The target is a putative pterin-4-alpha-carbinolamine dehydratase from Betaproteobacteria.

Target sequence: MSAHLSISKEHCQNDALKLDTTAAEALLAQLPGWKRVDATLHKAWDFKNFYQTMAFVNAVAFIADTEDHHPDMSVSYNHCALVWTTHSAGGLTRNDFICAARVDALFD

Starting nanobody (VHH) sequence: QVQLQESGGGLVQAGGSLRLSCTTSGFTFSFATISWFRQAPGEEREFVGEISIIDSATRYADSVKGRFTISRDNAKNTFYLQMNSLKTEDTAVYYCARARPASILTPVENADPWGQGTQVTVSS

Folding the sequences together gives this model.
Amino acid sequence: MSAHLSISKEHCQNDALKLDTTAAEALLAQLPGWKRVDATLHKAWDFKNFYQTMAFVNAVAFIADTEDHHPDMSVSYNHCALVWTTHSAGGLTRNDFICAARVDALFD
Amino acid sequence: QVQLQESGGGLVQAGGSLRLSCTTSGFTFSFATISWFRQAPGEEREFVGEISIIDSATRYADSVKGRFTISRDNAKNTFYLQMNSLKTEDTAVYYCARARPASILTPVENADPWGQGTQVTVSS
């Protein structure tokens, strides 16, 4: 039985190519709770308090800077929403899914 | 993969107390919760309460507030559900699970993996 390769262990690549619909949907199927809206990838979380919310925001910021790929963030007292897209490619690339998976891994 | 195992179930008289344990493989840093659920015969699993791994913040279902308390012992990688003032309607199999707080999912949908469960029976 082969070991399951996790996209969350991959790293973002410069010059990533825009994914076609079939490839994007295959990656999306691996990411519970993420939704594709047009050329963007969305998920949101509700936390207990602002401390938890900002701790999460900072963890996401660390991932984004490490991978040199950044999301749009909406942050309130107990809520954070992330939106991923690759502007230079005009749509979703594998990098968007890698970063989404790395964010999900913060809950491992 | 995180591992979870419940223990401490048994038979207790109404008005009594019981402490359940959820022994885990351990966490170093996580935004997840350890969540307790229960399932009575013929019913769906229902949320009881939870504790956030990062800061030990707790919340409880209305039906158990003031009677149940969740705590942890990090040295033993164990989370506890202290159940006081037990009622016959608290009879159920109790589960602990790791949960991820995605906004659009129910508590049960957010939970994975689950422990095996431990039976609590409250007699009158």

Every structure and every effect on binding described here is predicted by computation, not measured.

The first variant, F29→Y + S103→E in the nanobody, is predicted to destabilize the complex relative to its parent, the starting design. F29, in CDR1, only grazes target L106 and D108. S103, in CDR3, is closely engaged, hydrogen bonding to the backbone of target A44, W45 and D46 and to the D46 side chain. The variant cannot be placed reliably on the target. A glutamate beside that aspartate could cause repulsion, but the effects of the two mutations cannot be separated.

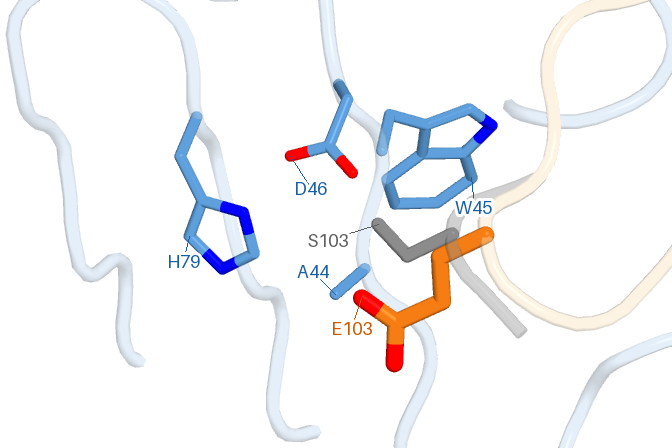
S103→E beside target A44, W45, D46 and H79, with the old side chain in gray, the new one in orange and target residues in blue. Only one of the repeated predictions is pictured each time, with dashes for its possible hydrogen bonds; the text follows the consensus of the predictions, so the two can differ.

With F31→L, in CDR1, computed binding goes down. The parent's phenyl ring rests in a hydrophobic patch formed by the target's helical residues A55, F56, A59, L106 and F107, while its backbone hydrogen bonds to that of L106. There is no dependable model of the leucine complex. Leucine is also hydrophobic, but it is smaller and lacks a flat face, so it probably fills the patch less completely.

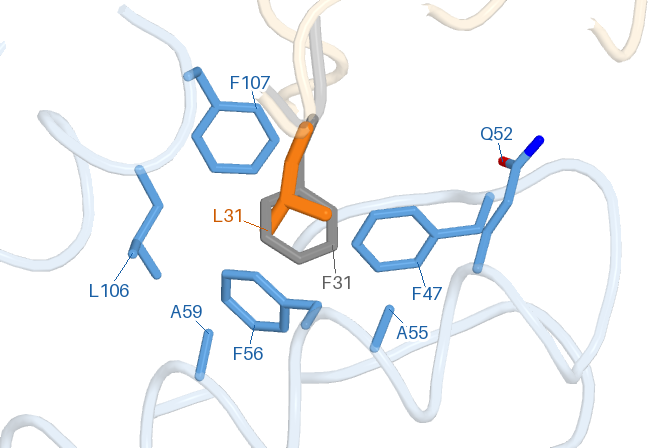
F31→L among target residues including A55, F56, A59, L106 and F107.

P101→R, in CDR3, is predicted to stabilize the complex greatly. Proline makes a backbone hydrogen bond with target D46 and lies against target F107. Arginine keeps these contacts and also reaches the target's W45 and F47. No salt bridge appears, so the likely benefit is packing: the long, flexible side chain can cover aromatic surface that a compact proline cannot. This variant becomes the parent.

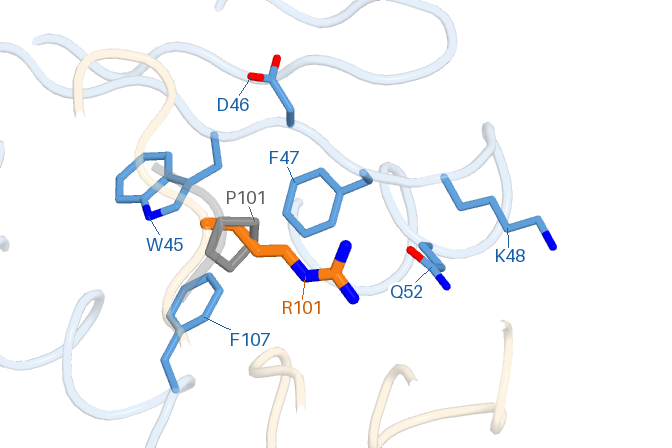
P101→R with target W45, D46, F47 and F107.

The predicted effect of S30→T, in CDR1, is strongly negative. Serine hydrogen bonds to the backbone of target F107 and D108, at the end of the chain, whereas threonine retains only the bond to D108. Its extra methyl group may restrict where the hydroxyl can point. Even a conservative mutation can be costly where hydrogen bonds require a precise geometry.

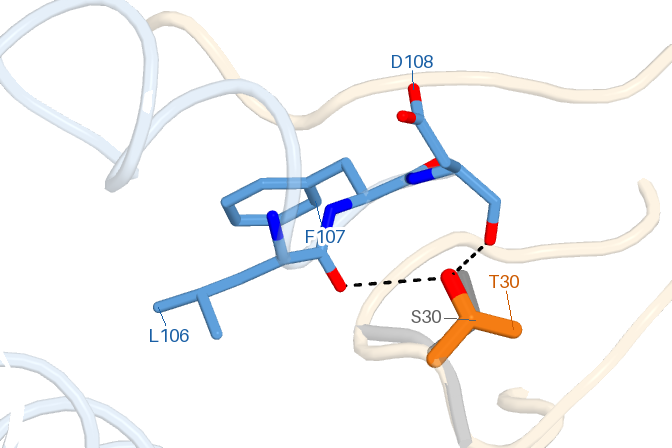
S30→T next to target L106, F107 and D108.

R101→Y is computed to be highly unfavorable. The parent's arginine lies along target W45, F47 and F107, and an aromatic residue might seem a natural partner for them. However, no convincing bound arrangement emerges for tyrosine. Its rigid ring may be unable to follow the path taken by arginine, which stays in the parent.

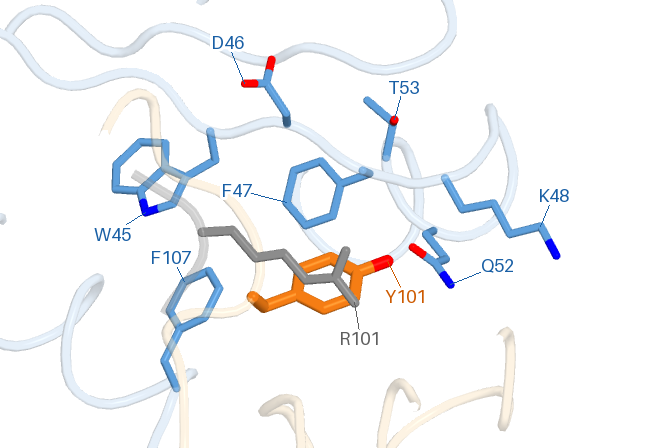
R101→Y laid onto the parent's pose, near target W45, D46, F47 and F107.

At the neighboring CDR3 position, R100→V sends computed binding sharply down. This arginine hydrogen bonds to the backbone of target D104, leans on F107 and forms a salt bridge with D108. The variant's contacts are uncertain, but a short, nonpolar valine side chain can supply neither the charge nor the hydrogen bond, which plausibly accounts for the loss.

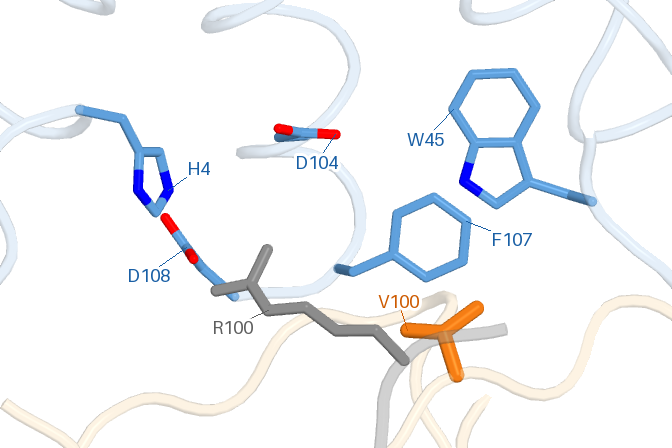
R100→V superimposed on the parent's pose, with target W45, D104, F107 and D108.

T58→Y, in CDR2, is predicted to destabilize the complex severely. In the current parent, threonine makes only glancing contact with target K48, and the tyrosine variant has no well-defined binding mode. So marginal a contact does not explain so large an effect.

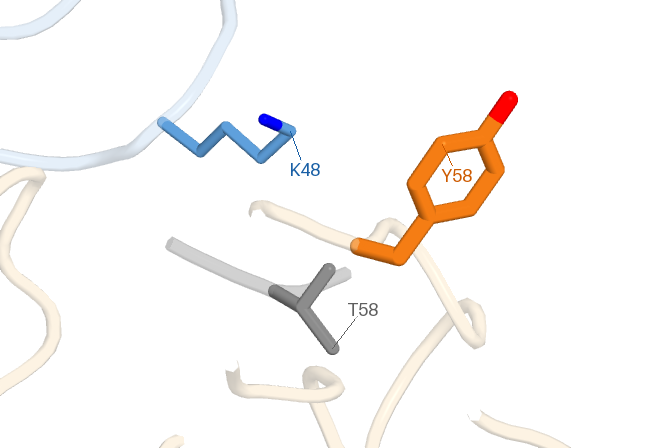
T58→Y beside target K48.

For R100→N + S103→I, the predicted effect is large and negative. N100 still touches target F107 and gains a hydrogen bond to W45, but gives up the D108 salt bridge and the bond to D104. I103 keeps the backbone pairing with target A44 and presses against A44, W45 and D46, yet loses serine's other hydrogen bonds to that segment. Elsewhere, binder I104 gains contact with target G33, and binder R98 loses its bond to the target F107 backbone. The new contacts apparently fail to replace the lost polar ones, although neither mutation can be blamed alone.

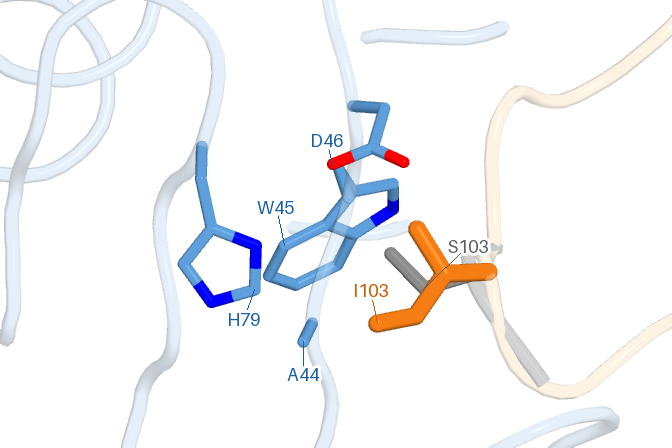
S103→I with target A44, W45, D46 and H79.

I104→G, in CDR3, is computed to be favorable. Isoleucine rests against target K35, while glycine merely brushes target D46. The gains lie elsewhere: binder F31 now packs against target F47, binder R101 against target D46, and binder S103 against target W45. In exchange, binder A32 loosens its contact with target F107, and S103 loses some hydrogen bonding to the backbone of target A44 and W45. Removing the side chain may free the loop to settle into a better overall fit. G104 joins R101 in the new parent.

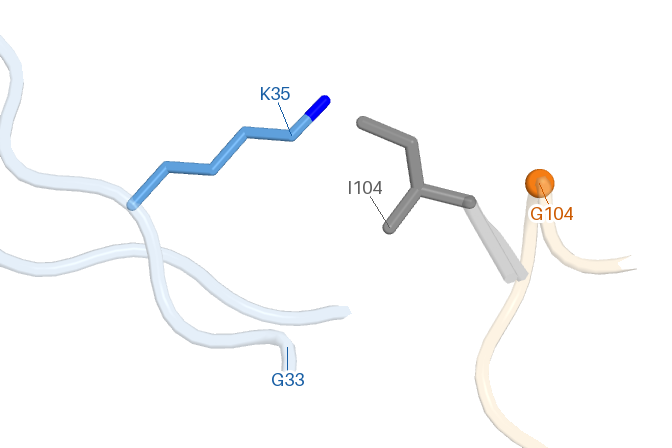
I104→G near target G33 and K35.

D55→K + D112→L lowers computed binding greatly. D55, in CDR2, both hydrogen bonds to and packs against target Q52, whereas binder D112, in CDR3, has no persistent target contact. The variant gives no trustworthy complex to inspect. Lysine may disrupt the Q52 interaction, or leucine may alter the shape of CDR3, and this pair does not distinguish the possibilities.

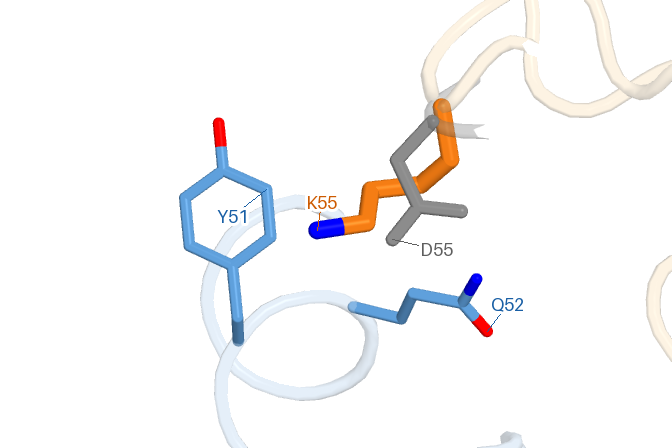
D55→K beside target Y51 and Q52.

T58→W has a negative predicted effect. In this parent the backbone of T58 hydrogen bonds to target K48, and tryptophan preserves that bond, so the contacts leave the loss unexplained. Both aromatic replacements at this position fare worse than threonine, but the larger ring incurs the smaller penalty, albeit in a different parent. Bulk alone is therefore a doubtful explanation.

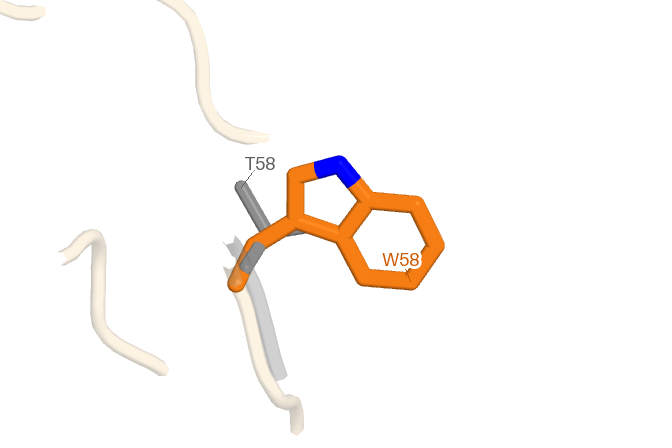
T58→W, with no target residue close enough to be drawn.

A32→Y, in CDR1, is computed to be very unfavorable. The parent's alanine sits at the edge of contact with target F107. The variant's placement is unresolved, but a reasonable inference is that there is too little room here for a large ring. A light contact does not necessarily mark an empty pocket.

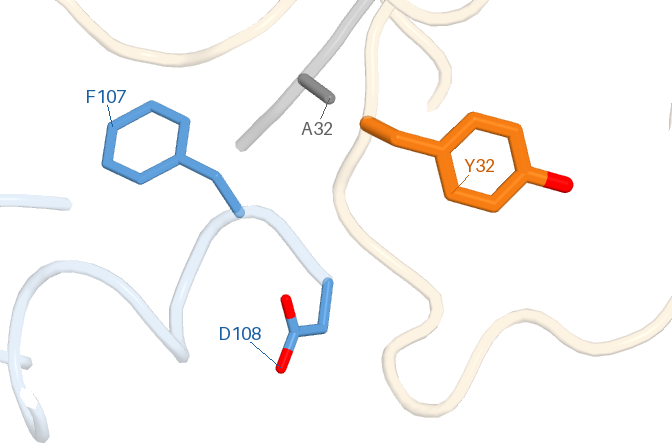
A32→Y laid onto the parent's pose, beside target F107 and D108.

R98→E + R100→F, both in CDR3, is predicted to destabilize the complex strongly. In the parent, R98 hydrogen bonds to the backbone of target F107, and R100 engages target D104, F107 and D108. No reliable structure results for the variant. Removing two positive charges and adding a negative one probably suits this acidic end of the target poorly. The share of each mutation is unknown, though R100→V shows that replacing R100 can be costly by itself.

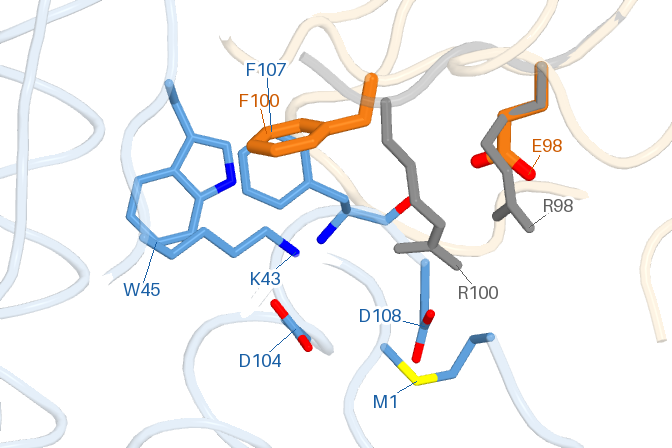
R98→E + R100→F overlaid on the parent's pose, with target residues including W45, D104, F107 and D108.

With R101→P, which restores the starting residue, computed binding falls. Proline keeps the backbone bond to target D46 and touches F47 and F107, but lacks arginine's packing against W45 and D46. Binder S103 also loses its contact with target W45. Around target K48, binder E50 gains a salt bridge, binder R59 packs close despite its like charge, and binder T58 loses its hydrogen bond. The result supports the view that arginine's reach is useful, now with G104 present as well.

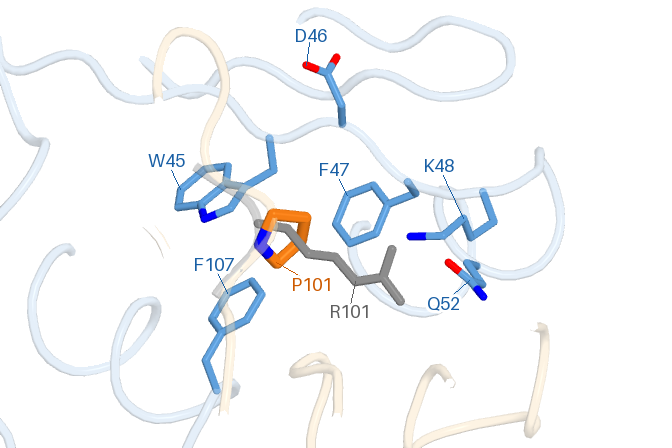
R101→P with target W45, D46, F47, K48 and F107.

A32→S + A102→T is predicted to stabilize the complex. In CDR1, serine turns alanine's faint contact with target F107 into a hydrogen bond to that residue's backbone. In CDR3, A102 only skims target K43, A44 and W45, whereas threonine packs against K43. Each mutation adds a contact with little added bulk, and either or both could be responsible. The pair is carried forward into the parent.

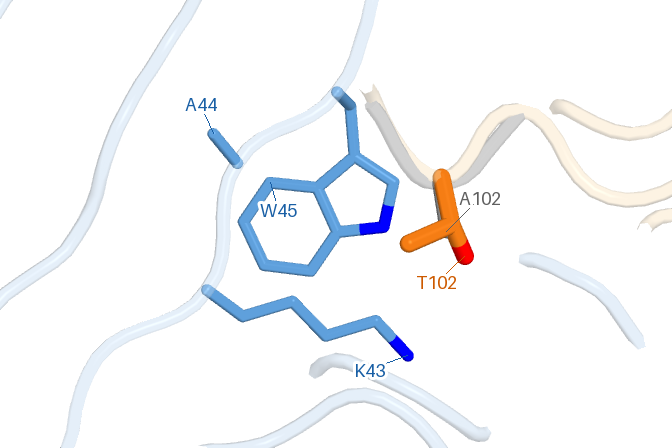
A102→T beside target K43, A44 and W45.

Computed binding drops steeply with S103→N. Like serine, asparagine pairs with the backbone of target A44, packs against A44 and W45, and hydrogen bonds to D46. It even adds packing against target D46 and H79, so the contacts do not account for the drop. Since the variants containing E103 and I103 also fare poorly, this site may accommodate only a small side chain without strain.

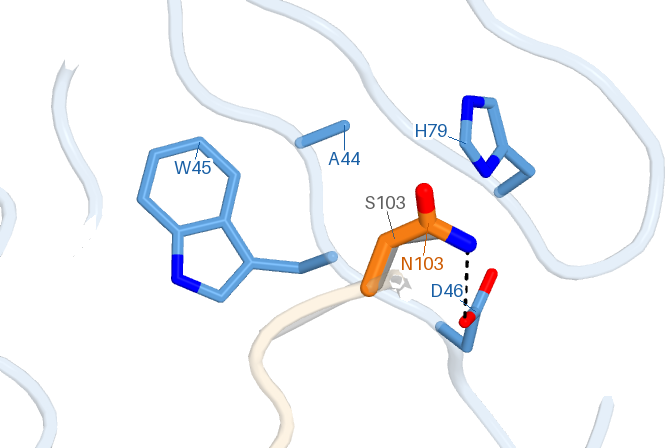
S103→N among target A44, W45, D46 and H79.

A57→P, in CDR2, has a strongly negative predicted effect. Proline contacts target K48 as alanine does, but its neighbors are disturbed: binder S52 loses its hydrogen bond to target Q52, and binder T58 its backbone bond to target K48. Farther away, binder R98 trades its bond to the target F107 backbone for a salt bridge with D108. Proline's constrained backbone probably reshapes CDR2, and the parent keeps alanine.

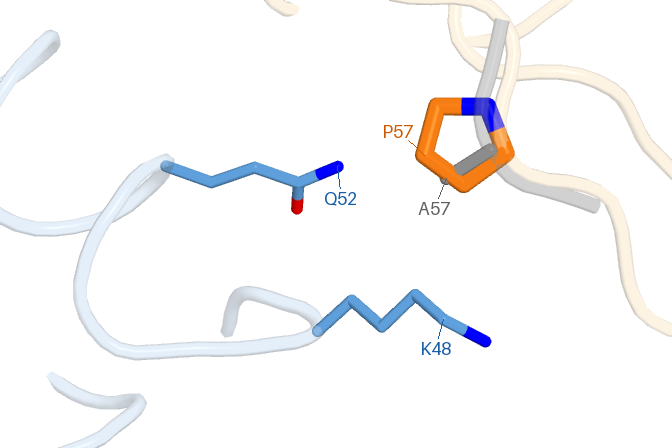
A57→P near target K48 and Q52.

The best design in the series carries A32→S + P101→R + A102→T + I104→G. Its predicted binding is far better than that of the starting nanobody, and its interface is modelled with confidence.

Final sequence: QVQLQESGGGLVQAGGSLRLSCTTSGFTFSFSTISWFRQAPGEEREFVGEISIIDSATRYADSVKGRFTISRDNAKNTFYLQMNSLKTEDTAVYYCARARRTSGLTPVENADPWGQGTQVTVSS

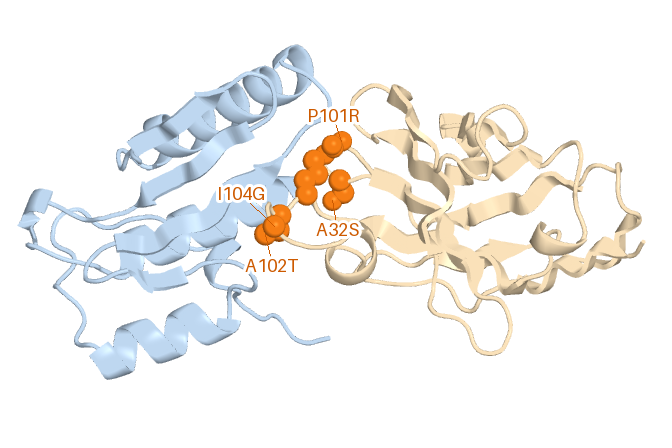
The whole final complex, with the target in pale blue, the binder in pale orange and the side chains that differ from the start as orange spheres.

For this target, the predictions favor a binder that covers the hydrophobic surface around target F107 and satisfies the polar groups at its edge. In CDR1, that means phenylalanine at 31 for the helical patch, flanked by serines at 30 and 32 that bond to the target's terminal backbone. In CDR3, it means arginine at 100 for target D104 and D108, supported by binder R98, and arginine at 101 to lie along target W45, F47 and F107. Serine is preferred at 103, against the target strand from A44 to D46, and glycine over isoleucine at 104. Threonine at 102 fits beside target K43, though its benefit is seen only together with binder S32. In CDR2, the favored design keeps S52 and D55 bonded to target Q52, with A57 and T58 beside target K48.

The predictions disfavor aromatic rings at binder positions 32, 58 and 101, proline at 57 and 101, larger residues at 103, and the loss of arginine near the target's acidic end. Even threonine at 30 or leucine at 31 is computed to weaken binding, which suggests that these sites need a particular shape as well as suitable chemistry.